# Mutating a minibinder against a Bacteroidota acetyltransferase domain

A leucine sits in a loop of the target, offering a hydrophobic side chain between an aspartate and a cysteine. The target is a GNAT acetyltransferase domain-containing protein from Bacteroidota, and its partner here was a 91-residue minibinder. All structures and binding effects below were computed, and would need confirming by experiment.

Target sequence: MILLEEYSEAYLAKSWEWLNDTQIKSLTNTTDFTKAEQQKWFLNLAKKVDYKIWGVSFDGVPIGVFGIKNIDLLCKEGEYWGYIGEKEYWGKGLGEIIINEVLHIATFTLGLDCVYLKVLESNKVARNLYKKCHFKEIRQDNGIITMVKGLQ

Starting binder: MIVITEALRRRIAREIVRRFPLRFLLELYKDVGVKLRARVKDEDGDEYVVRITGVTEEDDDDDNFRVRFRLRNVRTGESREVELEISDDDE

Folding the sequences together gives this model.
């Protein structure tokens, strides 16, 4: 069972491991960061008004981090992002379930009208997943594709 | 009443195509509808939210679109509907 949970210190610790994995770092276009930078970012999460983040578990096992950033309530839009960090959980259809849960929150809790995302052109698995979830590719800049989806 | 100067028209057109490339604008509008928005500042620094409310191709020219908007001044709350032609010159 997929559950979106509060982003806790447990997820902070797991995300350090996940985002320092070479494959995950490459697929998510994650730049290098230090533990001190990560801790500072974590302590500032409560002050962010344009940012929502969740840890995601499957049957009680932390598997990833997902969120909506750059939330703009005047334009009623936000940027979806996230990753499944536990590779054993890849290829099991969980990404689609998680996206739909995040989009449900975007629609009914945040009141957004659309969501966009950025994905590496080379990340064909993620691009195909997003297309399956009805995101449309609308532009490419420097190997990064922007996709958009209208919410109901 | 919001006054649409030539400078504001150009700023609106440029921001729309920056966010929603012309080759996809009609198809994207059909899929996302009236939920496409952008932020634009005029020459005096006033900020507007621009919501697309209609898109049609200009004749048989795929490079020109007639786009309807609702502009809302963020500071005053005043709004106005307007129609502009957007073309390759605005990219």
């Amino acid at each position: 069972m997929i559950l979106l949970e509060e982003y806790s210190e447990a997820y902070l610790a797991k995300s350090w491991e996940w985002l320092n994995d070479t494959q995950i770092k490459s697929l998510t276009n994650t730049t290098d960061f230090t533990k001190a930078e990560q801790q500072k970012w974590f302590l500032n999460l409560a002050k962010k008004v344009d940012y929502k983040i969740w840890g995601v578990s499957f049957d009680g096992v932390p598997i990833g981090v997902f969120g909506i950033k750059n939330i703009d309530l005047l334009c009623k839009e936000g940027e979806y992002w996230g990753y499944i960090g536990e590779k054993e959980y890849w290829g099991k259809g969980l990404g689609e379930i998680i996206i739909n849960e995040v989009l449900h929150i975007a629609t009914f809790t945040l009141g957004l009208d659309c969501v966009y995302l950025k994905v590496l052109e080379s990340n064909k698995v993620a691009r195909n997943l997003y297309k399956k979830c009805h995101f449309k590719e609308i532009r490419q800049d420097n190997g990064i594709i922007t996709m958009v989806k209208g919410l109901q | 009443m919001i006054v649409i100067t030539e400078a504001l028209r150009r700023r609106i057109a440029r921001e729309i195509v920056r966010r929603f490339p012309l080759r996809f604008l009609l198809e994207l509008y059909k899929d996302v509808g009236v939920k496409l928005r952008a932020r634009v500042k005029d020459e005096d620094g006033d900020e507007y939210v621009v919501r697309i409310t209609g898109v049609t191709e200009e004749d048989d020219d795929d490079d020109n679109f007639r786009v309807r908007f609702r502009l809302r001044n963020v500071r005053t709350g005043e709004s106005r509907e307007v129609e502009l032609e957007i073309s390759d010159d605005d990219e």

The binder's strands faced the target's Asp72, Leu74, Cys75, Lys76 and Asp113. Its helices and nearby loops met the target's Glu77, Lys136, Ile138, Arg139 and Val148. Each design was made from, and compared with, the best one so far, called the parent sequence. All mutations were in the binder.

## Asp31Asn+Arg37Ala

Predicted binding by the Asp31Asn+Arg37Ala variant trailed that of the parent sequence. In a loop, Asp31 had formed a salt bridge with the target's Lys136, which neutral asparagine lost. On the first strand, Arg37 had paired with the target's Asp113, lain against Cys75 and Lys76, and hydrogen-bonded to the Cys75 backbone. Alanine kept only the packing on Cys75. The binder shifted and its Arg51 took over the pairing with Asp113, apparently without making up the loss.

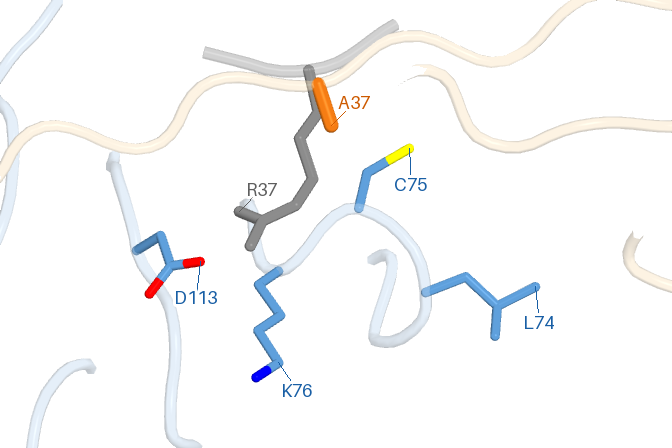
Arg37Ala near the target's Cys75, Lys76 and Asp113, with the old side chain in gray, the new one in orange and target residues in blue. Throughout, dashed lines are the polar contacts of just the one model drawn; some don't hold up in repeat predictions, and the text doesn't count them.

## Arg39Glu

The takeaway for Arg39Glu was that predicted binding deteriorated sharply. Arg39, on the first strand, had bridged to the target's Asp72 while resting on Leu74. With glutamate, the binder could not be placed reliably. Setting one carboxylate opposite another probably turned attraction into repulsion.

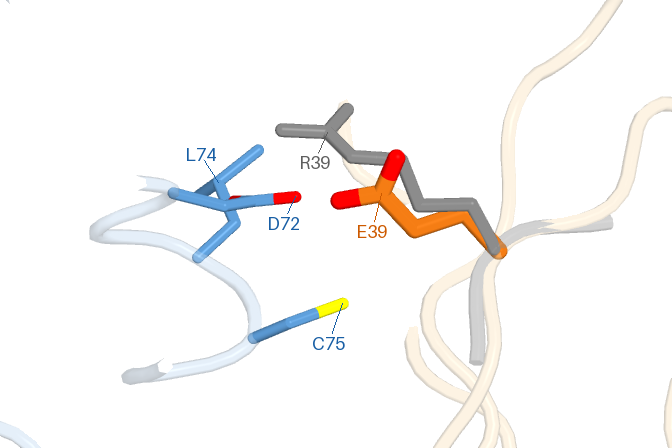
Arg39Glu, overlaid on the parent's pose, beside the target's Asp72, Leu74 and Cys75.

## Arg18Tyr

In the modelled complex, Arg18Tyr was an affinity-reducing change. This residue of the first helix hydrogen-bonded to the target's Arg139 through its own backbone, and tyrosine did the same. The contacts therefore left the decline unexplained.

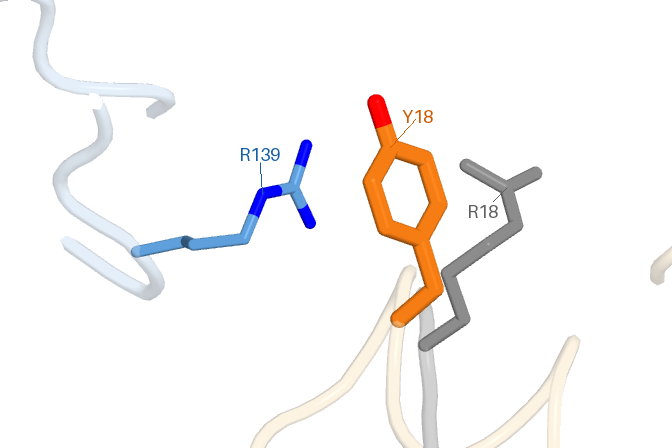
Arg18Tyr beside the target's Arg139.

## Pro21Phe+Val49Lys

Computed binding by Pro21Phe+Val49Lys fell far behind that of the parent sequence. Pro21, in the loop between the helices, had leaned on the target's Arg139, and Val49, on the second strand, had touched Leu74. No dependable arrangement emerged for the variant. Replacing a rigid proline with a bulky ring could have disturbed the turn, or a charged lysine could have suited the leucine poorly.

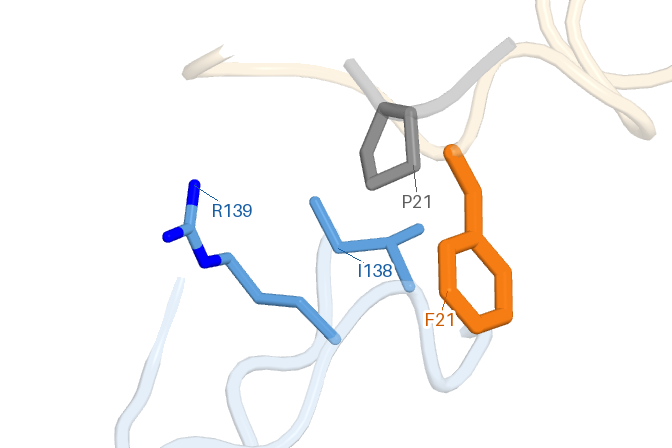
Pro21Phe, overlaid on the parent's pose, near the target's Ile138 and Arg139.

## Arg19Phe+Phe24Val

For Arg19Phe+Phe24Val, the predicted result was much weaker binding. Arg19, on the first helix, had formed a salt bridge with the target's Glu77, while Phe24, on the second, had rested on Ile138. The variant's position on the target was uncertain. Phenylalanine cannot pair with a carboxylate and valine offers less surface than a ring, but this design could not separate those effects.

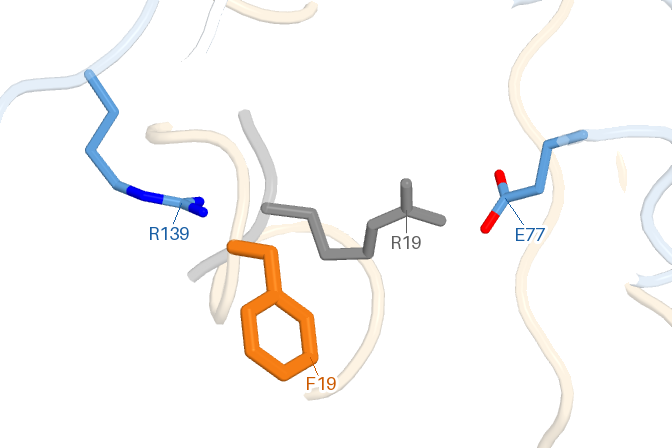
Arg19Phe near the target's Glu77 and Arg139.

## Arg19Gln+Arg39Ala

Arg19Gln+Arg39Ala was computed to be a strongly affinity-reducing combination. It removed the positive charges that had paired with the target's Glu77 and Asp72, along with the long side chain lying on Leu74. No reliable complex was obtained, as might follow if those charge pairs held the binder in register.

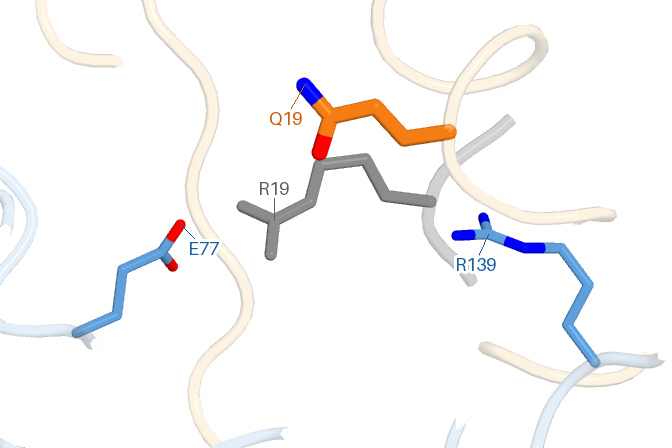
Arg19Gln near the target's Glu77 and Arg139.

## Val32Asn

Predicted binding by the Val32Asn variant surpassed that of the parent sequence. Val32, in a loop, had only grazed the target's Gly150, and asparagine made no lasting contact. Elsewhere, the binder's Leu36 settled against the target's Cys114, while Val49 left Leu74 and Lys35 lost a hydrogen bond to the Leu151 backbone. A polar residue may have suited this loop better, although the contacts gave no clear cause. This design became the parent sequence.

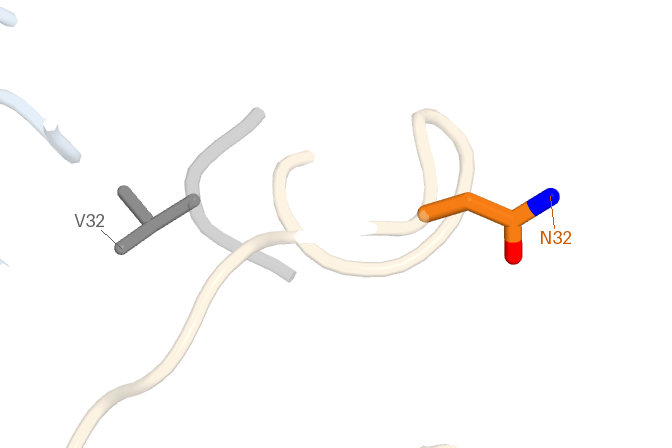
Val32Asn, with the previous binder overlaid on the new pose and no target residue near enough to show.

## Arg19Gln

The takeaway for Arg19Gln alone was a steep drop in predicted binding. The salt bridge to the target's Glu77 disappeared, and glutamine merely brushed Ile138 and Arg139. Glutamine is polar and fairly long but uncharged, so this single mutation pointed to the charge as the useful feature.

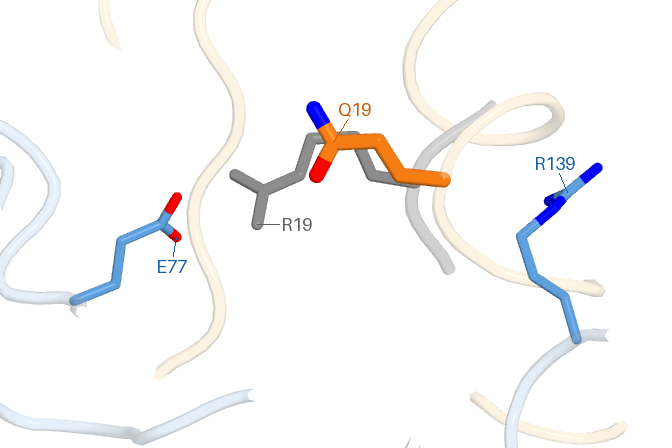
Arg19Gln by the target's Glu77 and Arg139.

## Val17Ala+Leu36Val

In the model, Val17Ala+Leu36Val greatly reduced affinity. Val17, on the first helix, had made a backbone hydrogen bond to the target's Arg139, which alanine scarcely reached. On the first strand, shortening Leu36 gave up the contact with Cys114. The binder's Phe20 also replaced Pro21 against Ile138, and Arg39 came off Cys75, suggesting that the smaller side chains altered how the binder sat.

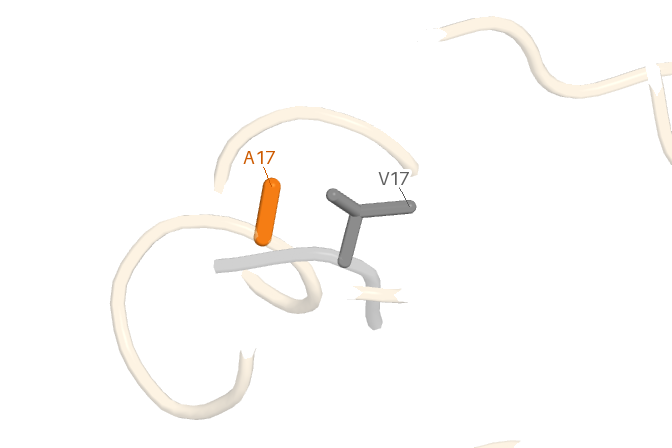
Val17Ala, with no target residue near enough to show.

## Arg39Ser

Computed binding by the Arg39Ser variant lagged behind that of the parent sequence. Arginine had paired with the target's Asp72 and covered Leu74 and Cys75, whereas serine just skimmed Cys75. New packing elsewhere, including the binder's Val49 on Leu74, seemingly did not compensate. The penalty was milder than with glutamate, consistent with a missing charge costing less than a repulsive one.

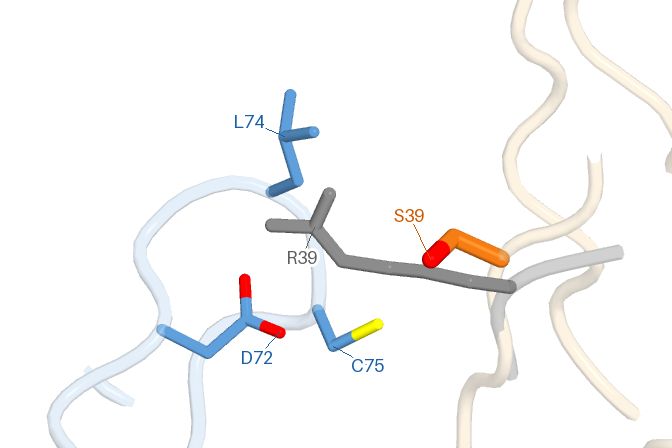
Arg39Ser facing the target's Asp72, Leu74 and Cys75.

## Lys35Pro

With Lys35Pro, predicted binding held steady. This loop lysine had rested against the target's Asp113 without forming a salt bridge, and proline did likewise. The binder gained packing from Pro21 on Arg139 and Val34 on Gly150, but lost that of Leu36 on Cys114. The parent sequence was retained.

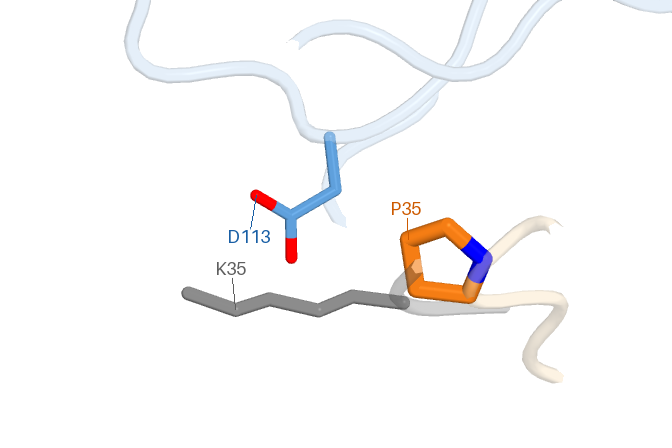
Lys35Pro beside the target's Asp113.

## Arg19Lys+Asp59Gly

Arg19Lys+Asp59Gly was an affinity-enhancing pair in the modelled complex. Lysine preserved the salt bridge to the target's Glu77, and the binder's Pro21 gained contact with Arg139. Loop position 59 had no persistent contact as either aspartate or glycine. The gain could not be assigned to either mutation, but lysine evidently served as a partner for the glutamate. Both were carried into the new parent sequence.

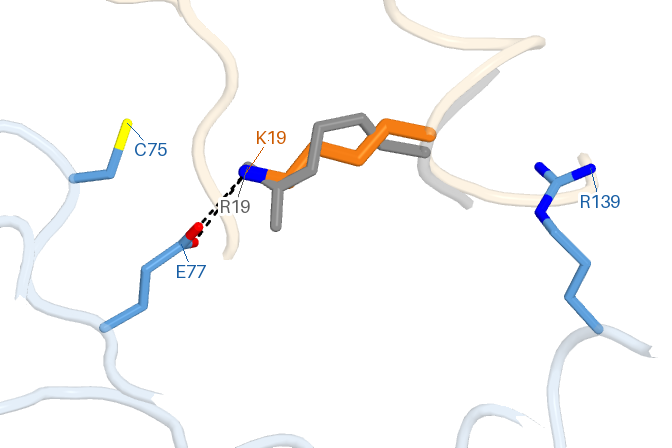
Arg19Lys near the target's Cys75, Glu77 and Arg139.

## Phe24Arg+Leu36Ile

Predicted binding by Phe24Arg+Leu36Ile fell short of the parent's. Phe24 had covered the target's hydrophobic Ile138 and Val148, while arginine instead hydrogen-bonded to the Glu137 backbone. Isoleucine at 36 lost the Cys114 contact, as valine had. The binder's Phe20 and Leu28 picked up packing on Val148 and Ile138, respectively. A charge beside that nonpolar patch, the altered branching at 36, or both may have been responsible.

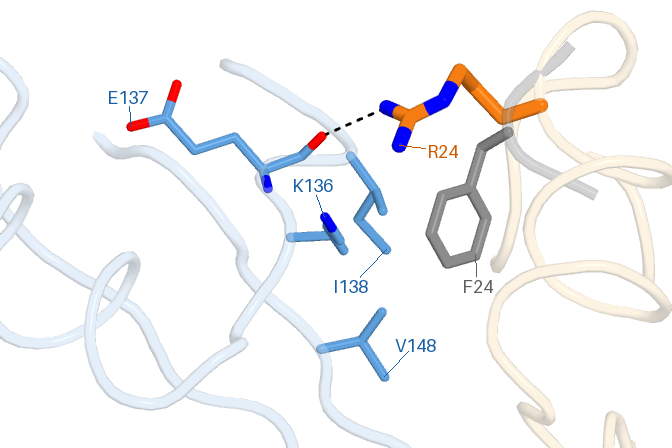
Phe24Arg near the target's Lys136, Glu137, Ile138 and Val148.

## Lys35Pro with Lys19 and Gly59 present

The takeaway for Lys35Pro in this background was that predicted binding stayed about level. Proline again took lysine's place against the target's Asp113, and the binder's Val34 again reached Gly150. The charge at 35 thus appeared dispensable, but the mutation was not adopted.

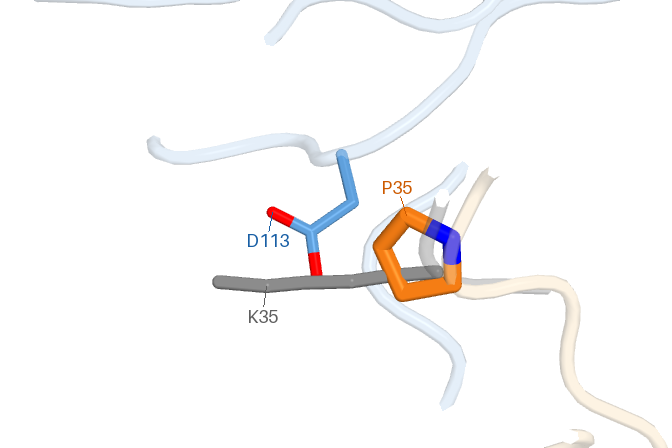
Lys35Pro against the target's Asp113.

## Lys19His+Arg37Asn

Lys19His+Arg37Asn was predicted to cut affinity severely. Lys19 had paired with the target's Glu77, and Arg37 had paired with Asp113 while contacting Cys75 and the like-charged Lys76. The variant found no convincing placement. Histidine is mostly neutral at physiological pH and asparagine is short and uncharged, so probably neither could sustain the old salt bridge.

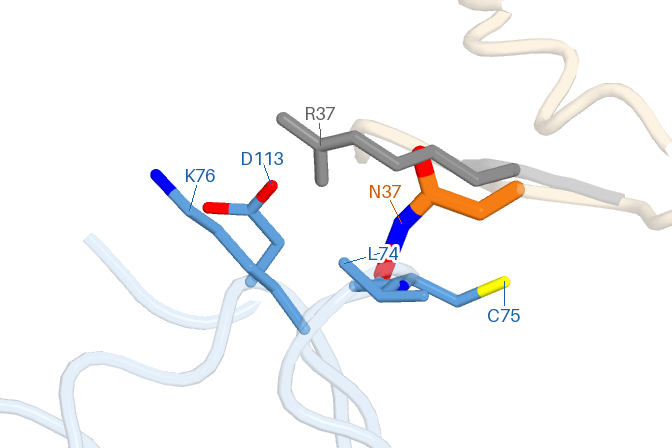
Arg37Asn near the target's Leu74, Cys75, Lys76 and Asp113.

## Phe24Val+Arg39Lys

Computed binding by Phe24Val+Arg39Lys exceeded that of the parent sequence. Valine stayed on the target's Ile138, though it no longer reached Val148. Lysine kept the salt bridge to Asp72 and the contacts with Leu74 and Cys75, and also nestled against Asp72 itself. Neither mutation was tested alone, but valine's acceptance here suggested that Arg19Phe had been the main liability in their earlier pairing. This design became the parent sequence.

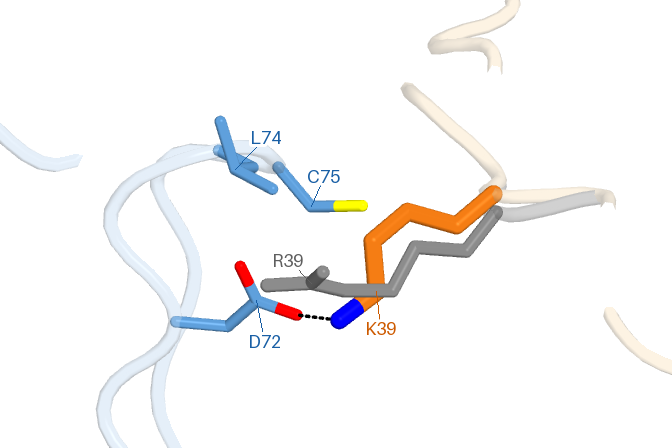
Arg39Lys against the target's Asp72, Leu74 and Cys75.

## Pro21Val+Leu36Tyr

For Pro21Val+Leu36Tyr, predicted binding deteriorated greatly. Pro21 had sat on the target's Ile138 and Leu36 on Cys114, and their replacement left no trustworthy pose. Valine may have changed the turn between the helices, or tyrosine may have fitted the leucine's space poorly.

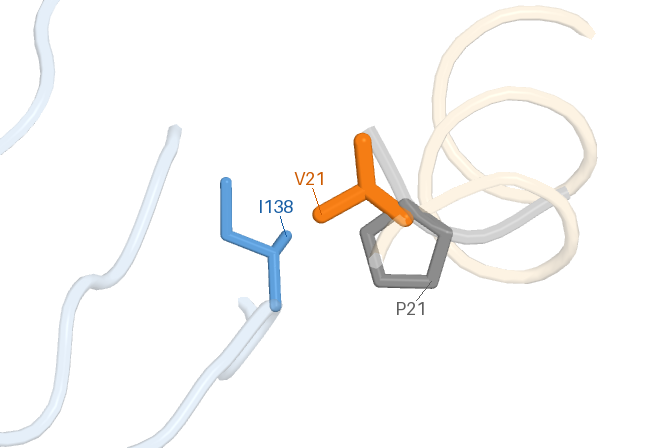
Pro21Val, overlaid on the parent's pose, beside the target's Ile138.

## Arg51Glu

In the modelled complex, Arg51Glu was an affinity-neutral change. Neither residue at this second-strand position made sustained contact with the target, although the binder's Arg37 regained its hydrogen bond to the Cys75 backbone. Unlike at 39, reversing the charge had little effect, presumably because it had no partner. The parent sequence was kept.

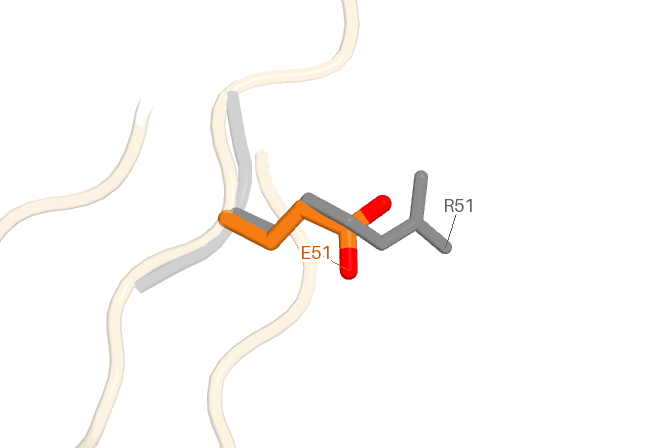
Arg51Glu, with no target residue near enough to show.

## What the predictions favored

The best design carried Arg19Lys+Phe24Val+Val32Asn+Arg39Lys+Asp59Gly. It was predicted to bind far better than the starting binder, with a confidently modelled interface.

Final binder: MIVITEALRRRIAREIVRKFPLRVLLELYKDNGVKLRAKVKDEDGDEYVVRITGVTEEGDDDDNFRVRFRLRNVRTGESREVELEISDDDE

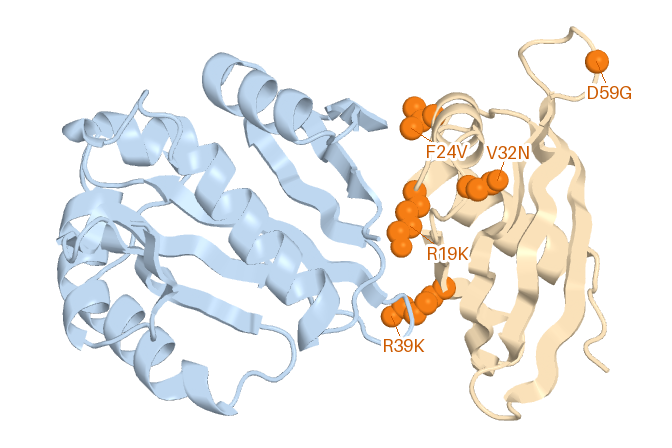
The final complex, with the target in pale blue, the binder in pale orange and side chains that differ from the start as orange spheres.

Above all, the predictions favored long, positively charged binder side chains opposite the target's acids: position 19 against Glu77, 39 against Asp72 and 37 against Asp113. Lysine or arginine served at 19 and 39, and the latter position also covered Leu74 and Cys75. The case for Arg37 rested only on paired mutations.

Around these charges, the favored design placed nonpolar side chains: Pro21 and Val24 on the target's Ile138, Leu28 on Lys136, Leu36 on Cys114, and Val49 and Val74 on Leu74. Every design that replaced Pro21 or Leu36 fared worse, though always with a second mutation present. Arg18 was preferred to tyrosine and asparagine to valine at 32, while 35 and 51 tolerated the changes tried. The clearest things to avoid, by these predictions, were an uncharged residue at 19 and a short or, especially, acidic one at 39.